# Tuning a minibinder against a Thiotrichales peroxidase

The target is a peroxidase from Thiotrichales, or possibly one domain of it. The binding site combines a short strand with neighboring loops rich in acidic residues.

Target sequence: MTKIPKYQQGILENLPSSAIYLFFVLENKSKLNEVMQTLRQLIDGQSTVIGLGEALMHKAELKSDFKAYTPTIKQQKLAPKTHCDLVLWLRDNDQGMLMHKARQMIAIASDAFKCTDISRACTYLTYVEDGKMVDHDLSGFEDGTENPKGDEQFNTAIIVSDDKYLDGSSFWTIQKWQHDFAWLDKASQQAKEEIIGRSLDDNREFEDNKPFAHVKRTAQESFEPEAFMWRRSMPWINDRLEGGLMFSCFATSFYPFEAQFLRMTGEEDGIVDGLFKFSKIVSTQFLWCPPFVKGKLVLPKFE

Starting minibinder, 79 residues: LSVKRRVRRTARAFARRGFLAEVLRNDDGEANGVQGQIWEFTVYVFFSPGKPEPETIAPEADPRALAALEAVVRDAQSR

The binder's first helix lies against target Leu125, Tyr127, Asp201 and Asp202, while its first strand forms backbone hydrogen bonds with target Val128. Every structure and outcome here is computed rather than measured in a lab. Each mutant is built on, and compared with, the running best, initially the starting design.

## Ala21Phe

Does Ala21Phe compromise recognition of the target?

Prediction: Yes, severely. The backbone of binder Ala21 hydrogen-bonds to target Val128, but with phenylalanine the binder has no reliable placement. The ring may be too bulky for the strands to pair.

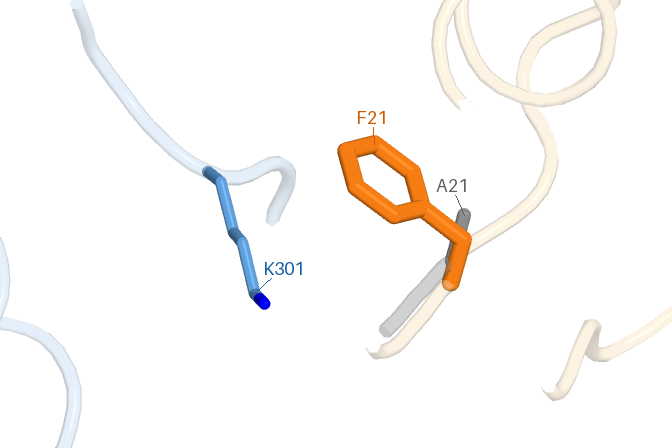
Ala21Phe near target Lys301, with the old binder laid onto the new pose; the old side chain is gray, the new one orange and target residues blue. Only one of the repeated predictions is pictured each time, with dashes for its possible hydrogen bonds; the description keeps to bonds found in a majority of the models.

## Arg8Lys

Does Arg8Lys undermine what the running best already does well?

Prediction: No, it builds on it. On the binder's helix, Arg8 touches target Asp202 and forms a salt bridge with Glu129. Lysine keeps both contacts, adding a salt bridge to target Glu142 and a hydrogen bond to Tyr127. Its compact charged tip seems to fit better among these partners. Arg8Lys carries forward.

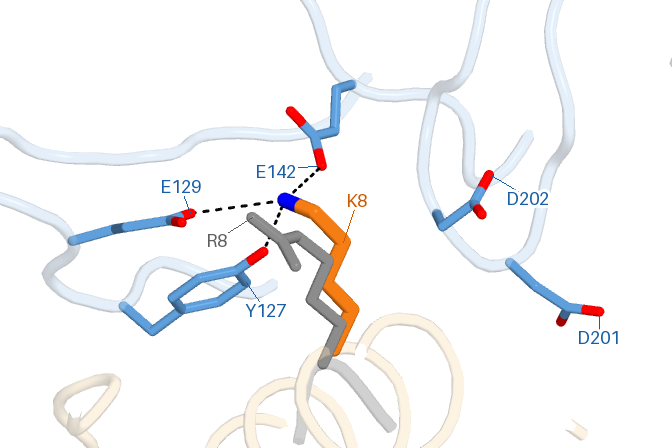
Arg8Lys with target Tyr127, Glu129, Glu142 and Asp202.

## Lys8Met + Arg9Tyr

Hypothetically, would Lys8Met + Arg9Tyr make binding worse or better?

Prediction: Worse. Uncharged methionine still touches target Asp202 but gives up lysine's salt bridges and hydrogen bond. Next door, tyrosine replaces a salt bridge to target Asp201 with a hydrogen bond and packing. Binder Arg12 also trades its contacts with target Tyr127 and His136 for a hydrogen bond to Leu200's backbone. Lost charge at position 8 is a plausible cause, though it is not isolated.

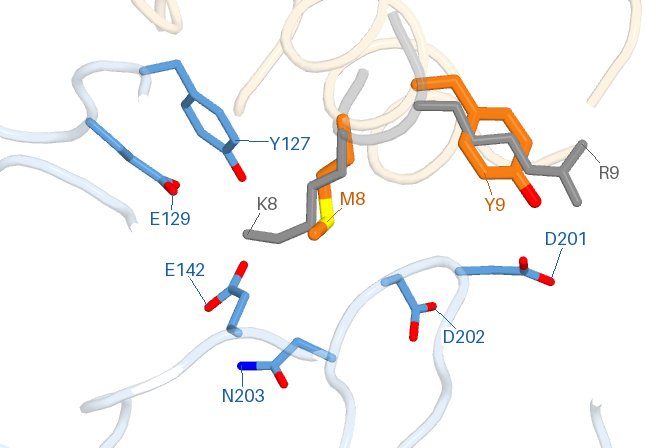
Lys8Met + Arg9Tyr with target Tyr127, Glu129, Glu142, Asp201 and Asp202.

## Arg12Thr + Val23Ile

True or false: with Arg12Thr + Val23Ile, the binder no longer binds as well as the running best?

Prediction: True, it is expected to bind less well. From the helix, binder Arg12 rests against target Tyr127 and His136 and hydrogen-bonds to Asp201's backbone. The shorter threonine only grazes target Leu125 and Tyr127. Isoleucine preserves valine's strand contacts, so suspicion falls on position 12.

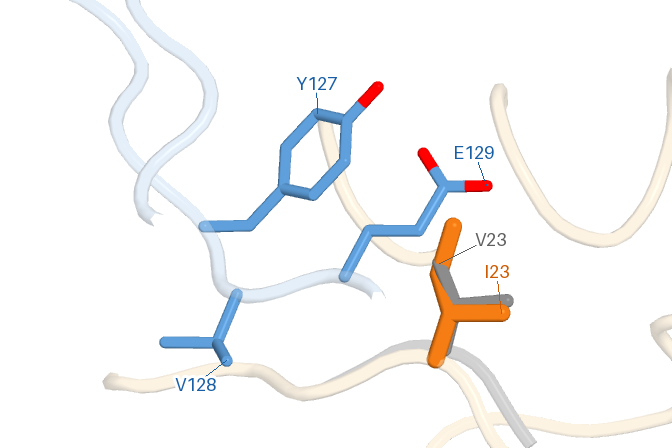
Val23Ile with target Tyr127, Val128 and Glu129.

## Lys4Thr + Ala31Arg

Does Lys4Thr + Ala31Arg compromise recognition of the target?

Prediction: No, recognition improves. Helix position 4 touches target Asp202 with either side chain. In a binder loop, Ala31 has no lasting contact, whereas arginine reaches target Glu129 to form a salt bridge. That pairing is the likelier source of the gain, although the mutations arrive together. Both carry forward.

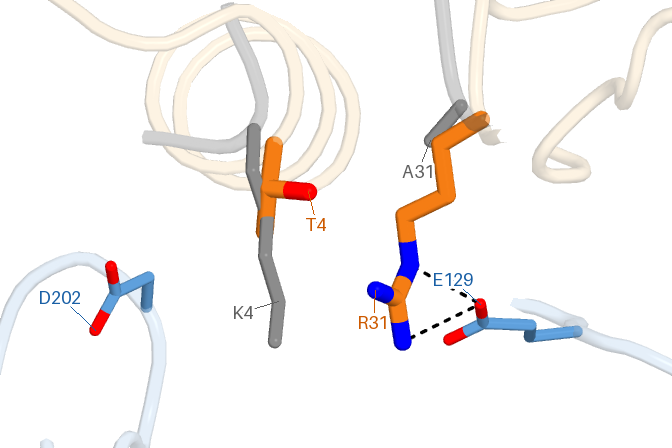
Lys4Thr + Ala31Arg with target Glu129 and Asp202.

## Ser2Thr + Val23Ile

Does Ser2Thr + Val23Ile undermine what the running best already does well?

Prediction: No, it roughly keeps pace. Near the binder's N-terminus, serine and threonine both just brush target Asp202. Isoleucine, like valine, sits against target Tyr127 and Glu129 and pairs with Val128's backbone. Binder Lys8 swaps its salt bridge with target Glu129 for a hydrogen bond to Asp202's backbone. Neither mutation is kept.

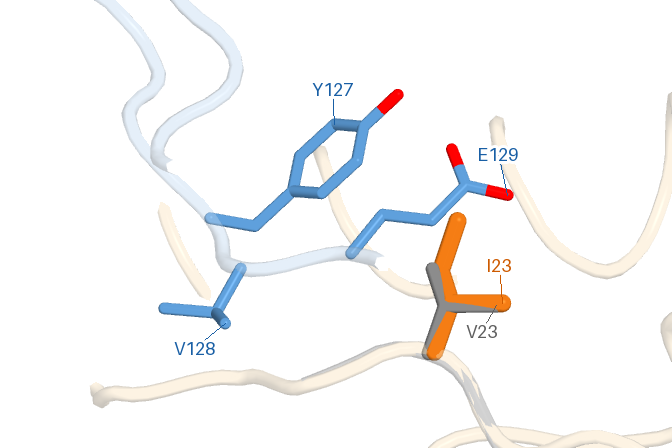
Val23Ile beside target Tyr127, Val128 and Glu129.

## Arg12Met + Glu22Ala

Would Arg12Met + Glu22Ala make binding worse or better?

Prediction: Far worse. In the running best, Arg12 contacts target Leu125, Tyr127, His136 and Asp201, while the binder strand's Glu22 leans on target Val128. The mutant has no dependable pose. Methionine cannot supply arginine's polar bonds to target Asp201, which may matter, but trimming Glu22 could also contribute.

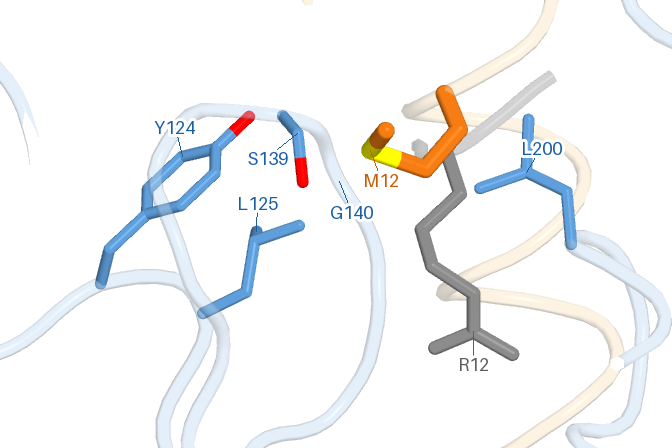
Arg12Met near target Tyr124, Leu125 and Leu200, with the old binder laid onto the new pose.

## Ala15Ile + Arg31Lys

True or false: with Ala15Ile + Arg31Lys, binding falls short of the running best?

Prediction: True, by a wide margin. Binder Ala15 sits where the helix meets target Leu125, and binder Arg31 pairs with target Glu129. After the change, the docking is uncertain. Isoleucine might crowd the helix, or lysine might lack arginine's reach; this mutant cannot separate the two.

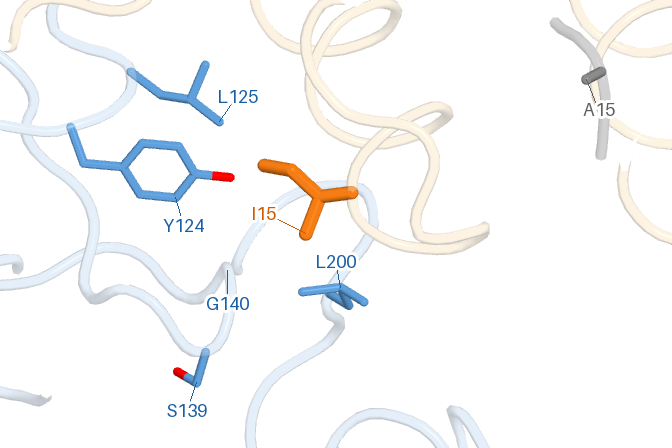
Ala15Ile near target Tyr124, Leu125 and Leu200, with the old binder laid onto the new pose.

## Lys8Arg + Arg79Asn

Does Lys8Arg + Arg79Asn compromise recognition of the target?

Prediction: Yes, badly. Arginine at position 8 keeps the salt bridge to target Glu142 and adds hydrogen bonds to Tyr127 and Asp201's backbone, but loses Glu129. Binder Arg12 lets go of that same backbone and of target Leu125, suggesting the arginines compete. At the binder's C-terminus, asparagine drops a hydrogen bond to target Gln189, so either mutation may be costly.

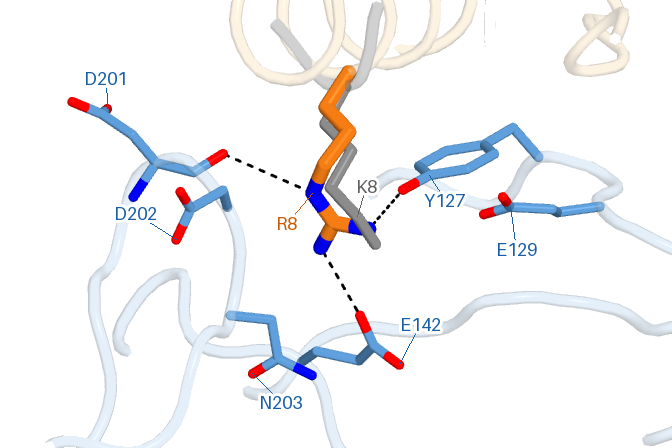
Lys8Arg with target Tyr127, Glu129, Glu142 and Asp201.

## Arg5Ala + Arg9His

Does Arg5Ala + Arg9His undermine the strengths of the running best?

Prediction: No, it builds on them. Binder Arg5 forms a salt bridge with target Asp202 but also lies near the target's positive Arg204. Alanine simply rests on target Asp201. Histidine replaces binder Arg9's salt bridge to that aspartate with a hydrogen bond and packing, and binder Ser2 gains a hydrogen bond to target Asp202. Less repulsion and a closer helix fit may outweigh the lost salt bridges. Both mutations carry forward.

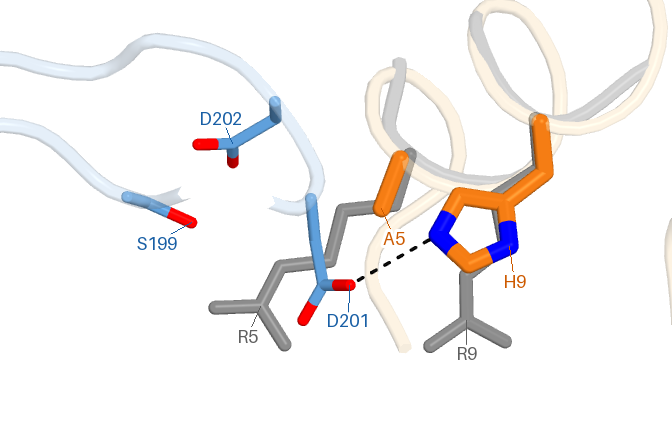
Arg5Ala + Arg9His with target Ser199, Asp201 and Asp202.

## Arg12Lys + Arg16Lys

Hypothetically, would Arg12Lys + Arg16Lys make binding worse or better?

Prediction: Much worse. Both helix positions keep their charge and packing, including position 16's contact with target Leu125. However, Lys12 lacks the hydrogen bond to target Asp201's backbone, and binder His9 no longer rests on that residue. Binder Arg25 loses its salt bridges to target Glu129 and Asp130, although binder Val23 gains a backbone hydrogen bond to the latter. Charge alone appears insufficient here.

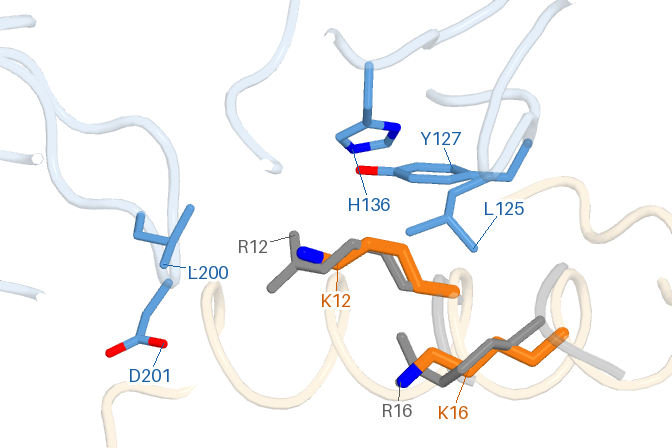
Arg12Lys + Arg16Lys with target Leu125, Tyr127, His136 and Asp201.

## Glu22Leu + Val23Phe

True or false: with Glu22Leu + Val23Phe, the binder no longer binds as well as the running best?

Prediction: True, modelled binding is far poorer. The original strand residues lie against target Tyr127, Val128 and Glu129, whereas the mutant cannot be placed with confidence. Since position 23 tolerates isoleucine, phenylalanine may exceed the available room, though Glu22Leu could share the blame.

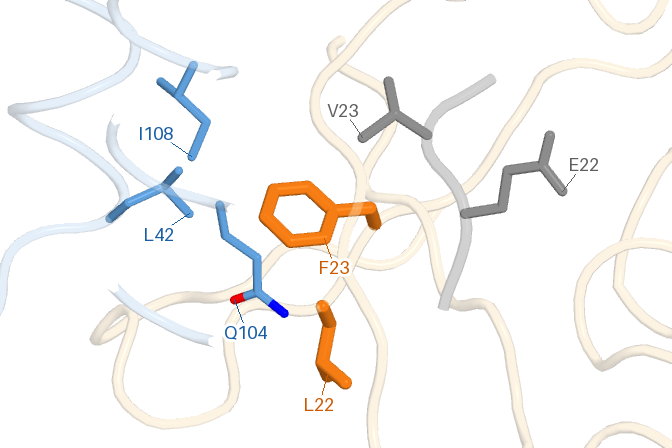
Glu22Leu + Val23Phe near target Leu42, Gln104 and Ile108, with the old binder laid onto the new pose.

## Arg31Asn

Does Arg31Asn compromise recognition of the target?

Prediction: Yes, greatly. Short, neutral asparagine loses the loop's salt bridge to target Glu129 and finds no stable replacement. Binder Val23 also slips off target Tyr127 and Glu129, and binder Arg16 leaves target Leu125. New hydrogen bonds from the binder strand's backbone to target Asp130 do not compensate. This single mutation suggests Arg31 helps hold the wider interface in place.

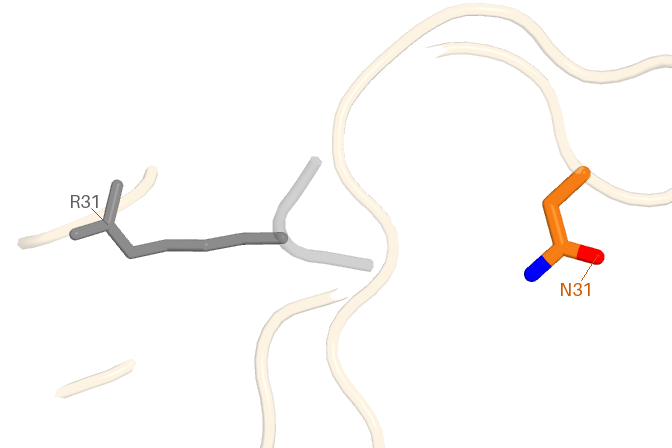
Arg31Asn, with the old binder laid onto the new pose and no target residue near enough to draw.

## Lys8Tyr + Arg12Ser

Does Lys8Tyr + Arg12Ser undermine what the running best already does well?

Prediction: Yes, profoundly. Binder Lys8 bridges target Glu129 and Glu142, and binder Arg12 spans target Leu125, Tyr127, His136 and Asp201. With both replaced, no convincing pose emerges, plausibly because the helix loses both charge and reach.

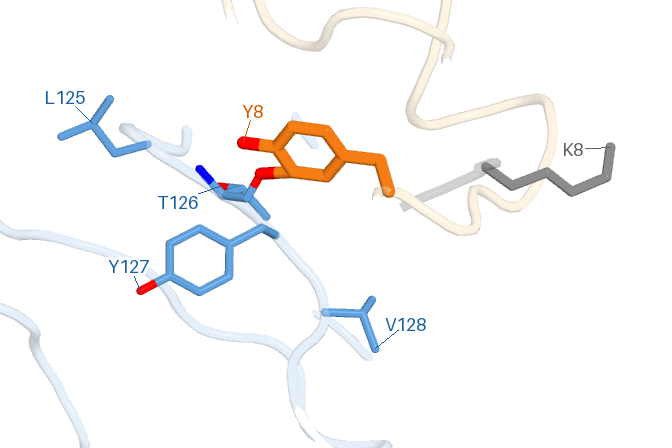
Lys8Tyr near target Leu125 through Val128, with the old binder laid onto the new pose.

## What this target wants

The best design overall carries Lys4Thr + Arg5Ala + Arg8Lys + Arg9His + Ala31Arg. It ranks far above the start and has a confidently predicted interface.

Final sequence: LSVTARVKHTARAFARRGFLAEVLRNDDGERNGVQGQIWEFTVYVFFSPGKPEPETIAPEADPRALAALEAVVRDAQSR

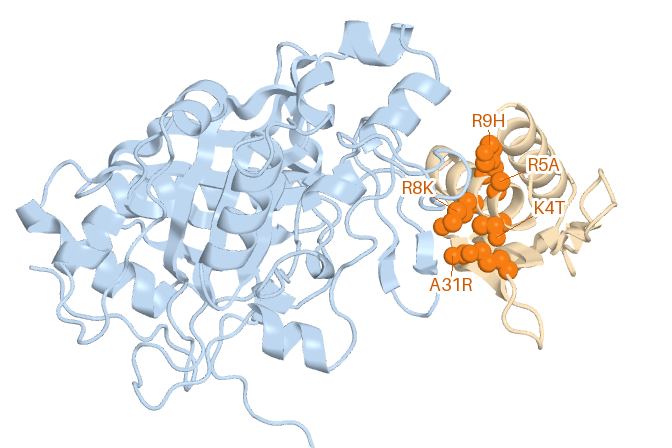
The final complex, with the target pale blue, the binder pale orange and side chains that differ from the start as orange spheres.

The predictions favor precisely placed positive side chains on the binder: lysine at 8 between target Glu129 and Glu142, arginine at 31 facing target Glu129, and arginine at 12 linking target Tyr127 and His136 to Asp201's backbone. Binder Arg25, never varied, adds salt bridges to target Glu129 and Asp130. Beside target Asp201, however, alanine at 5 and histidine at 9 together outperform arginines.

Along the binder's strand, the predictions favor backbone pairing with target Val128, supported by alanine at 21 and valine or isoleucine at 23. They argue against phenylalanine at 21 and asparagine at 31. On the less direct evidence of paired mutations, they also discourage replacing Lys8 or Arg12, enlarging Ala15, or putting an aromatic ring at 23.